The target was a PASTA domain-containing protein from Streptomycetaceae, possibly a single domain of it. Its site comprised helical surface and an adjoining loop, approached here by a nanobody.

Target sequence: MDENEAQQVANTLRRLGIRGIVSPEDLDNPNGRWRVYDSADATTRRDITDEALTVIAGRSQQGGPARGFVVPQSR

Starting nanobody, numbered sequentially rather than by an antibody scheme: QVQLQESGGGLVQPGGSLRLSCAASGSISSYLLMGWYRQPPGKQREWVATIYSSGKTIYADSVKGRFAISRDNAKNTVYLQMNDLKPEDTAVYYCNALSSTEESWGQGTQVTVSS

Predicted starting complex, target first:
């Protein structure tokens, strides 16, 4: 994902309480690809991007649309 | 504040197809993702499919291979193509949009799969 999508993912992970650290794949090239990792340590981190995007997409409750209580209504 | 309006629901026989549309009142390119959820009669709302701004698509296991989500950024519209429909797919289908700051829902469109 590019940096703009990556920033939205990072903010969404934090807001939803989902673990993940968004960082450039190459720390010396922030214009390159961005990924989600399980650790800030570049030498031990694992790429968990697909897992994180799946959790955001399903926002699984228990399979619900979002964490916590979500009432399907507009304001 | 984007408003979402679903259309394309209706009554269809098992094995049939329907295409749902979700029209947004503004640009959808600024949203991280768009998705479809459904609420079957007497059950809780469940996730169906999602498309990310990058174009990545993800599906619930129960609809993989039968449903396809797509989007048209020029028309600010997201689609759900539903094939090989089953009675279990009967539900109100809701369109959803998520950004870093807000989440928006449509009012829903009824899909009924019945003999």
């Amino acid at each position: 994902m590019d940096e703009n999508e990556a920033q939205q993912v990072a903010n969404t992970l934090r807001r939803l309480g989902i673990r993940g650290i968004v960082s450039p794949e190459d720390l010396d090239n922030p214009n390159g690809r961005w990924r989600v990792y399980d650790s800030a340590d570049a030498t031990t981190r694992r790429d968990i991007t697909d897992e994180a995007l799946t959790v955001i997409a399903g926002r699984s409750q228990q399979g619900g649309p979002a964490r916590g209580f979500v009432v399907p209504q507009s304001r | 504040q984007v408003q979402l309006q679903e259309s394309g629901g209706g009554l269809v026989q098992p094995g049939g197809s329907l295409r749902l549309s979700c029209a947004a009142s503004g640009s959808i390119s600024s949203y991280l993702l768009m998705g479809w959820y459904r609420q079957p009669p007497g059950k809780q709302r469940e996730w169906v499919a999602t498309i990310y701004s990058s174009g990545k698509t993800i599906y619930a296991d129960s609809v993989k291979g039968r449903f396809a989500i797509s989007r048209d950024n020029a028309k600010n519209t997201v689609y759900l193509q539903m094939n090989d429909l089953k009675p279990e797919d009967t539900a109100v289908y809701y369109c959803n949009a998520l950004s870093s700051t807000e989440e928006s829902w449509g009012q829903g469109t009824q899909v009924t799969v019945s003999s």

All structures and outcomes here were computed, and none was measured. Each variant was built on the baseline, the best design so far, and compared with it. Swaps always refer to the nanobody.

Y52F removed the hydroxyl from a CDR2 tyrosine that hydrogen-bonded to the target's L53 backbone and lay against its L53 and I56. The swap was expected to reduce affinity. Phenylalanine kept only the L53 packing, suggesting that the hydroxyl anchored the ring.

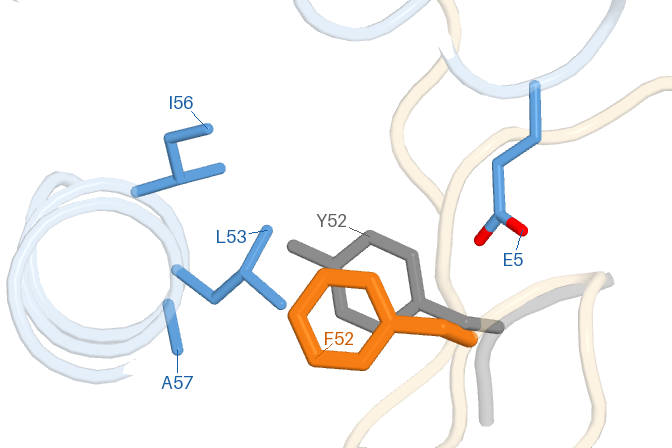
Y52F near target L53 and I56, with the old side chain gray, the new one orange and target residues blue. These views use one predicted model apiece and draw its polar contacts as dashes; some don't hold up in repeat predictions, and the text doesn't count them.

K56R and I58A changed two CDR2 residues resting on target L53, the lysine also forming a salt bridge with target D50. A large reduction in affinity was expected. No reliable binding pose emerged; alanine may have left L53 poorly covered, though this pair alone could not show that.

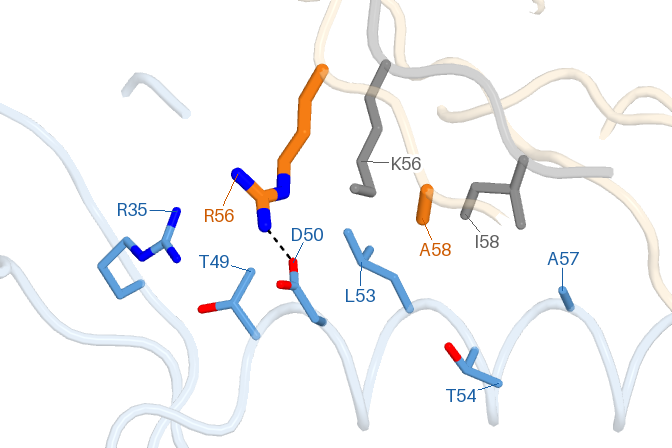
K56R and I58A near target D50 and L53.

K56R was then tried alone, at the lysine touching target D50 and L53. Expected affinity stayed about the same. Arginine preserved both contacts while nearing the like-charged target R35. Its tolerance pointed to I58A as the likelier cause of the preceding loss.

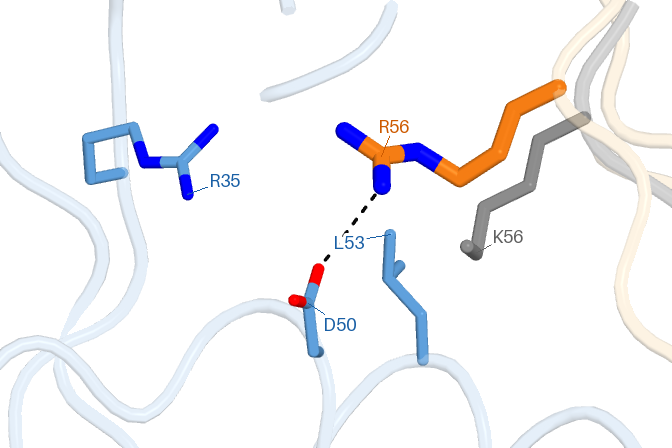
K56R with target R35, D50 and L53.

S54G and I58L, both in CDR2, replaced a serine bonded to target E5 through side chain and backbone, and the isoleucine against target L53. Together they were expected to enhance affinity, and both entered the baseline. Glycine kept the backbone bond and leucine the packing. The contacts did not explain the gain, and neither swap could be credited alone.

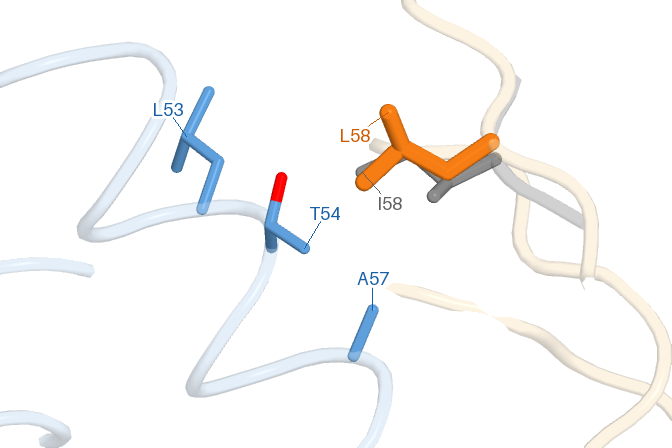
I58L beside target L53, T54 and A57.

L58N and S100D altered that leucine on target L53 and a CDR3 serine whose backbone bonded to target R15. This variant was expected to reduce affinity sharply. Its placement was uncertain; polar asparagine plausibly suited L53 poorly, but the aspartate may also have contributed.

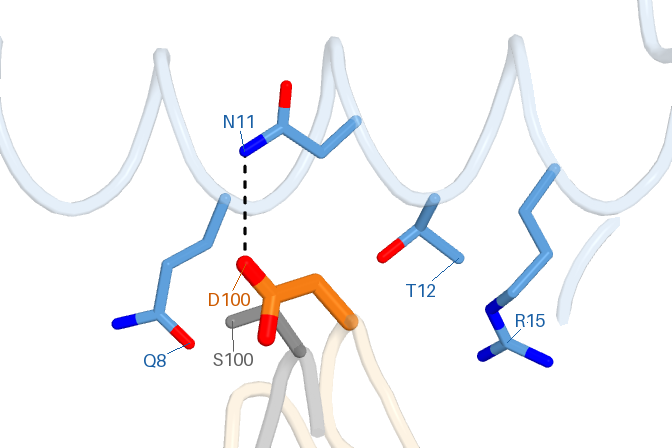
S100D near target N11, T12 and R15.

L32M and Y52W replaced the CDR1 leucine lying across target Q8, V9 and T12, and the tyrosine bonded to target L53. Expected affinity fell steeply. No dependable pose was found. Tryptophan lacks the hydroxyl and may have crowded the helix, although methionine's share remained unknown.

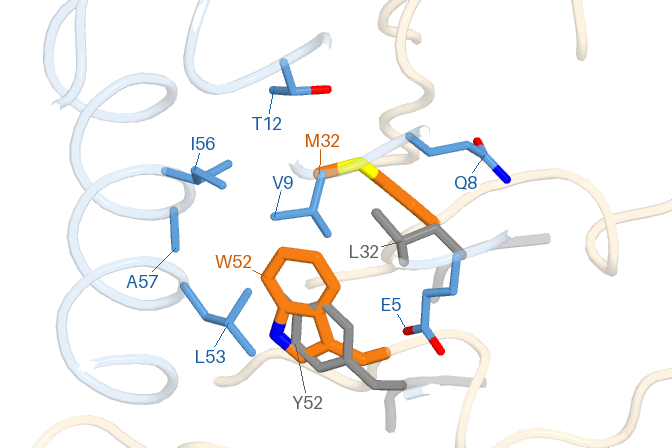
L32M and Y52W with target Q8, V9, T12, L53 and I56.

Y31F in CDR1 and E102R in CDR3 changed residues that only grazed target Q8 and R15, respectively. The pair was expected to leave affinity essentially unchanged. Both new side chains stayed peripheral, which probably explained why even a charge reversal was tolerated.

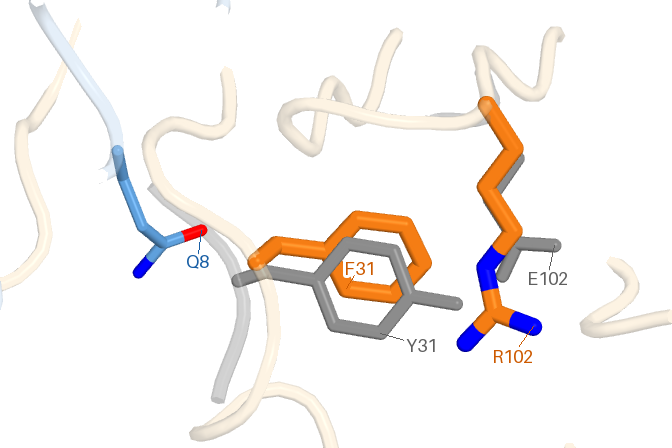
Y31F and E102R, with target Q8.

Y52I put a branched aliphatic residue in place of the tyrosine that bonded to and leaned on target L53. Lower affinity was expected. Isoleucine still touched L53 but lost the hydrogen bond, and neighboring contacts rearranged. As with phenylalanine, hydrophobic contact alone seemed insufficient.

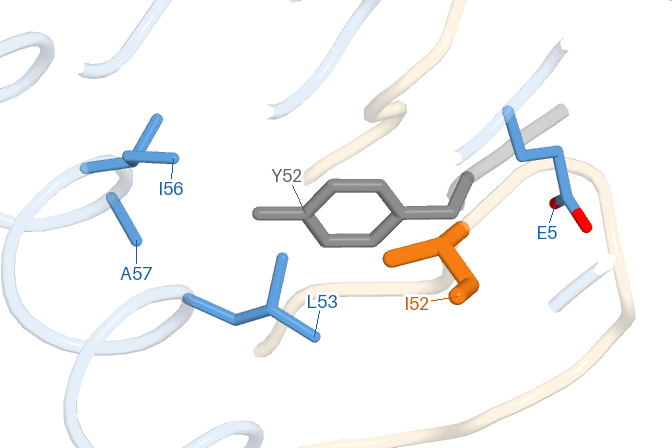
Y52I near target L53, I56 and A57.

L32F enlarged the CDR1 leucine resting on target Q8, V9 and T12. This was expected to reduce affinity. The ring reached the same residues, but binder W47 lost target G58 and binder S99 lost its backbone bond to target R15. The extra bulk may have shifted the nanobody.

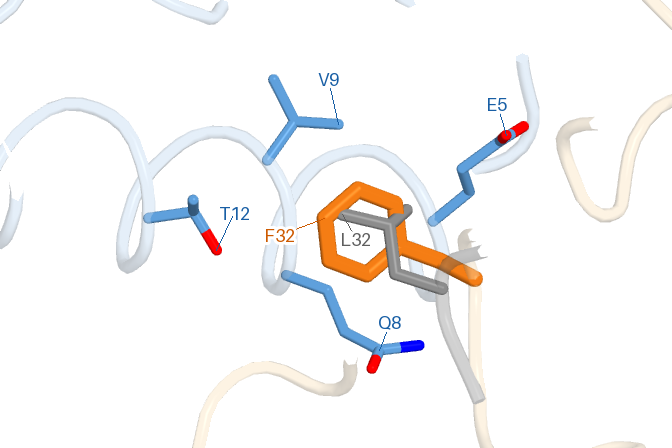
L32F against target Q8, V9 and T12.

L98D placed a negative charge in CDR3, where leucine had only brushed target T12, R15 and I56. The swap was expected to enhance affinity and was carried forward. Aspartate formed salt bridges with target R15 and R59, while framework Y37 gained bonds to the target's R59 and S60 backbone. Pairing an acid with two arginines likely accounted for the gain.

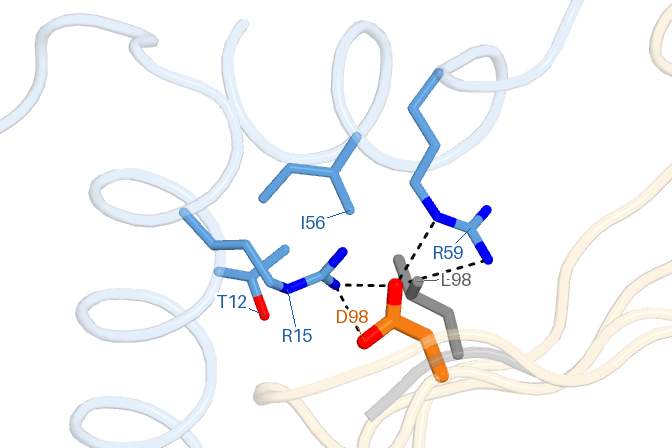
L98D with target T12, R15, I56 and R59.

Y31T and D98W replaced the tyrosine skimming target Q8 and the aspartate bridging target R15 and R59. The expectation was a large loss of affinity. The complex could not be modelled with confidence. Tryptophan cannot form those salt bridges, making it the likelier cause, though it was not tested alone.

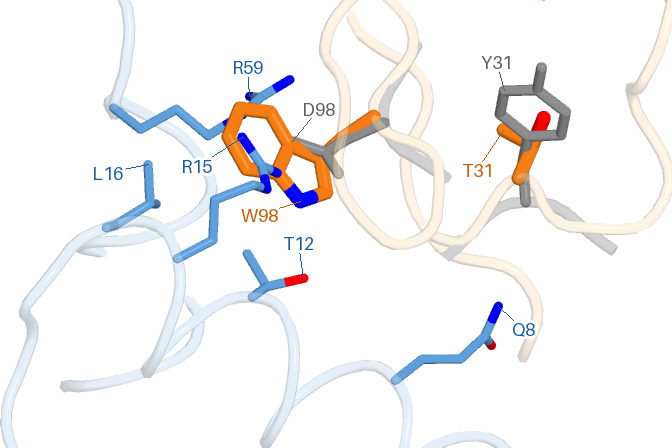
D98W and Y31T, laid onto the earlier design's pose, near target Q8, R15 and R59.

L32S and N96D changed the leucine on target Q8, V9 and T12 and a CDR3 asparagine hydrogen-bonded to target R59. They were expected to reduce affinity. Aspartate gained a salt bridge with R59, but binder Y37 lost a bond to that arginine, and serine reached only Q8. Lost packing may have outweighed the new charge pair.

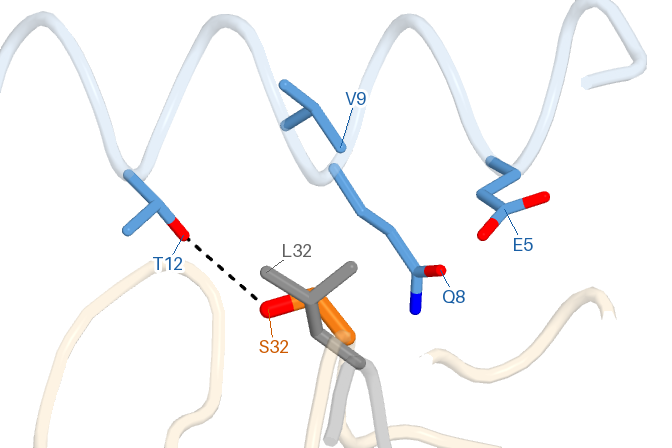
L32S near target Q8, V9 and T12.

G54S and S100G replaced the glycine whose backbone bonded to target E5, and the serine that touched target Q8 and bonded to target R15. Affinity was expected to drop greatly. Both backbone bonds survived and S54 added another to E5, but G100 lost Q8 and binder Y37 lost backbone bonds to the target's loop. Altered loop flexibility was a possible cause; the contacts did not fully explain so large a drop.

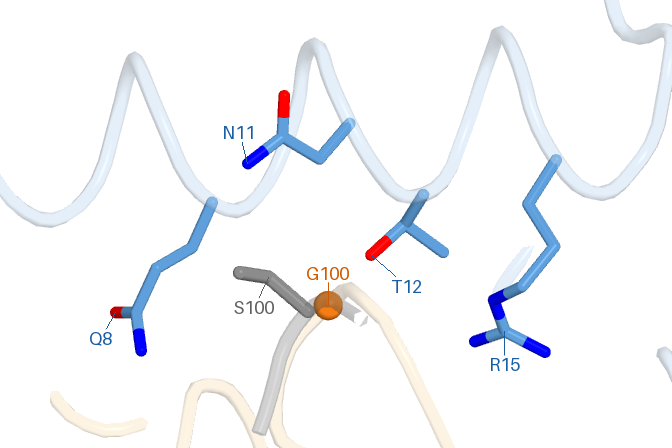
S100G near target Q8, N11 and R15.

Y52N and E102A replaced the tyrosine engaging target L53 and I56 and the glutamate at the fringe of target R15. These swaps were expected to reduce affinity severely. No credible pose resulted. Since position 102 had tolerated arginine, losing the tyrosine was the more probable cause.

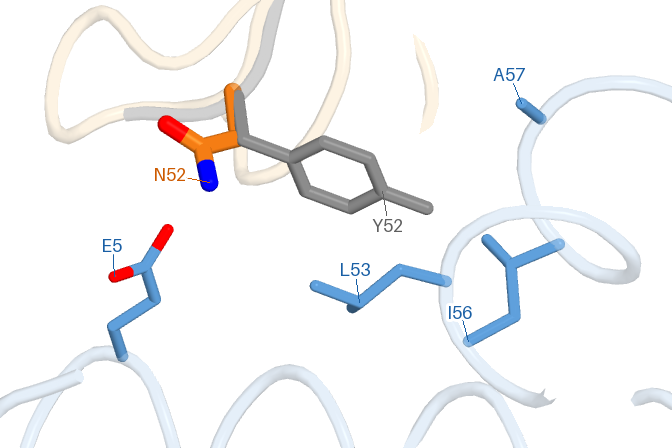
Y52N, laid onto the earlier design's pose, near target L53 and I56.

Y31L and K56R changed the tyrosine glancing off target Q8 and the lysine contacting target D50 and L53. The combination was expected to enhance affinity and became the baseline. Both positions kept their contacts, while binder R45 engaged target Q62 and binder Y52 gained a bond to the target's A57 backbone. A subtle repositioning may have helped. K56R had been neutral on an earlier baseline, so credit could not be assigned.

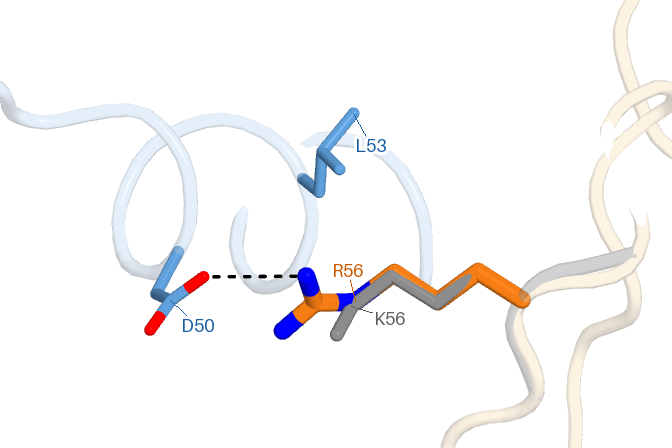
K56R with target D50 and L53.

L32D and E103S replaced the leucine against target Q8 and V9, and a CDR3 glutamate that paired with target R59 and bonded to target S60. A much lower affinity was expected. The pose was left unresolved. Placing charge against valine and removing a salt bridge could each have hurt.

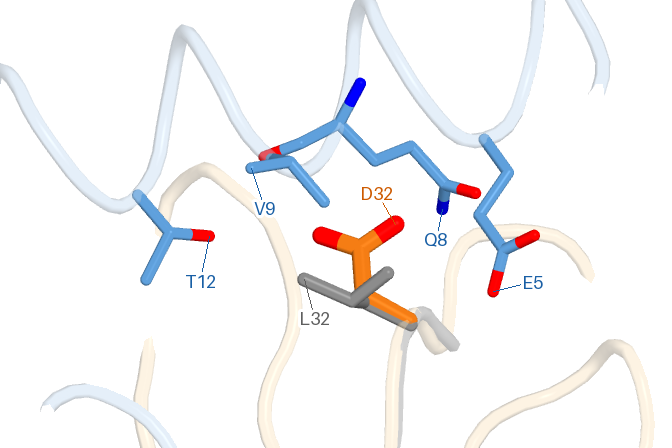
L32D, laid onto the earlier design's pose, near target Q8, V9 and T12.

The best design overall carried Y31L, S54G, K56R, I58L and L98D. It had a confidently modelled interface and was expected to enhance affinity greatly over the start.

Final nanobody: QVQLQESGGGLVQPGGSLRLSCAASGSISSLLLMGWYRQPPGKQREWVATIYSGGRTLYADSVKGRFAISRDNAKNTVYLQMNDLKPEDTAVYYCNADSSTEESWGQGTQVTVSS

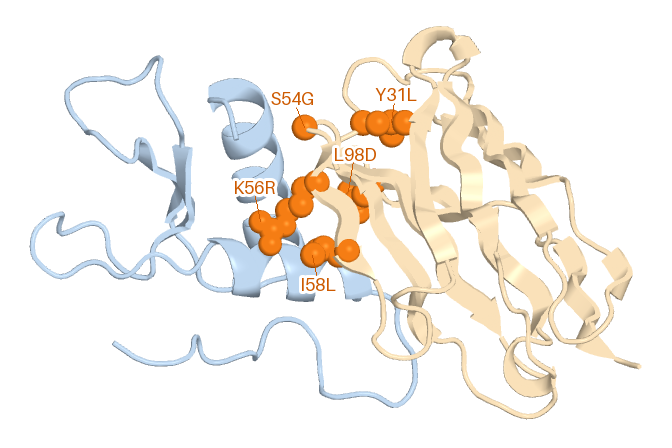
The whole final complex, target pale blue and nanobody pale orange, with side chains differing from the start as orange spheres.

The predictions favored acidic binder residues facing the target's arginines, with D98 bridging R15 and R59 and E103 also pairing with R59. Around target L53, they favored tyrosine at binder position 52 for both packing and backbone bonding, a sizable aliphatic residue at 58, and a positive side chain at 56 reaching target D50. Leucine at 32 suited target Q8 and V9, while binder G54 and S100 supplied backbone bonds to target E5 and R15. Framework Y37, R45 and W47 held the target's A57 to Q62 stretch, though they were never varied.

The predictions disfavored replacing Y52 or enlarging L32 to phenylalanine. On the weaker evidence of paired swaps, they also disfavored small or polar residues at 32 and 58, glycine at 100, and removing the acids at 98 and 103.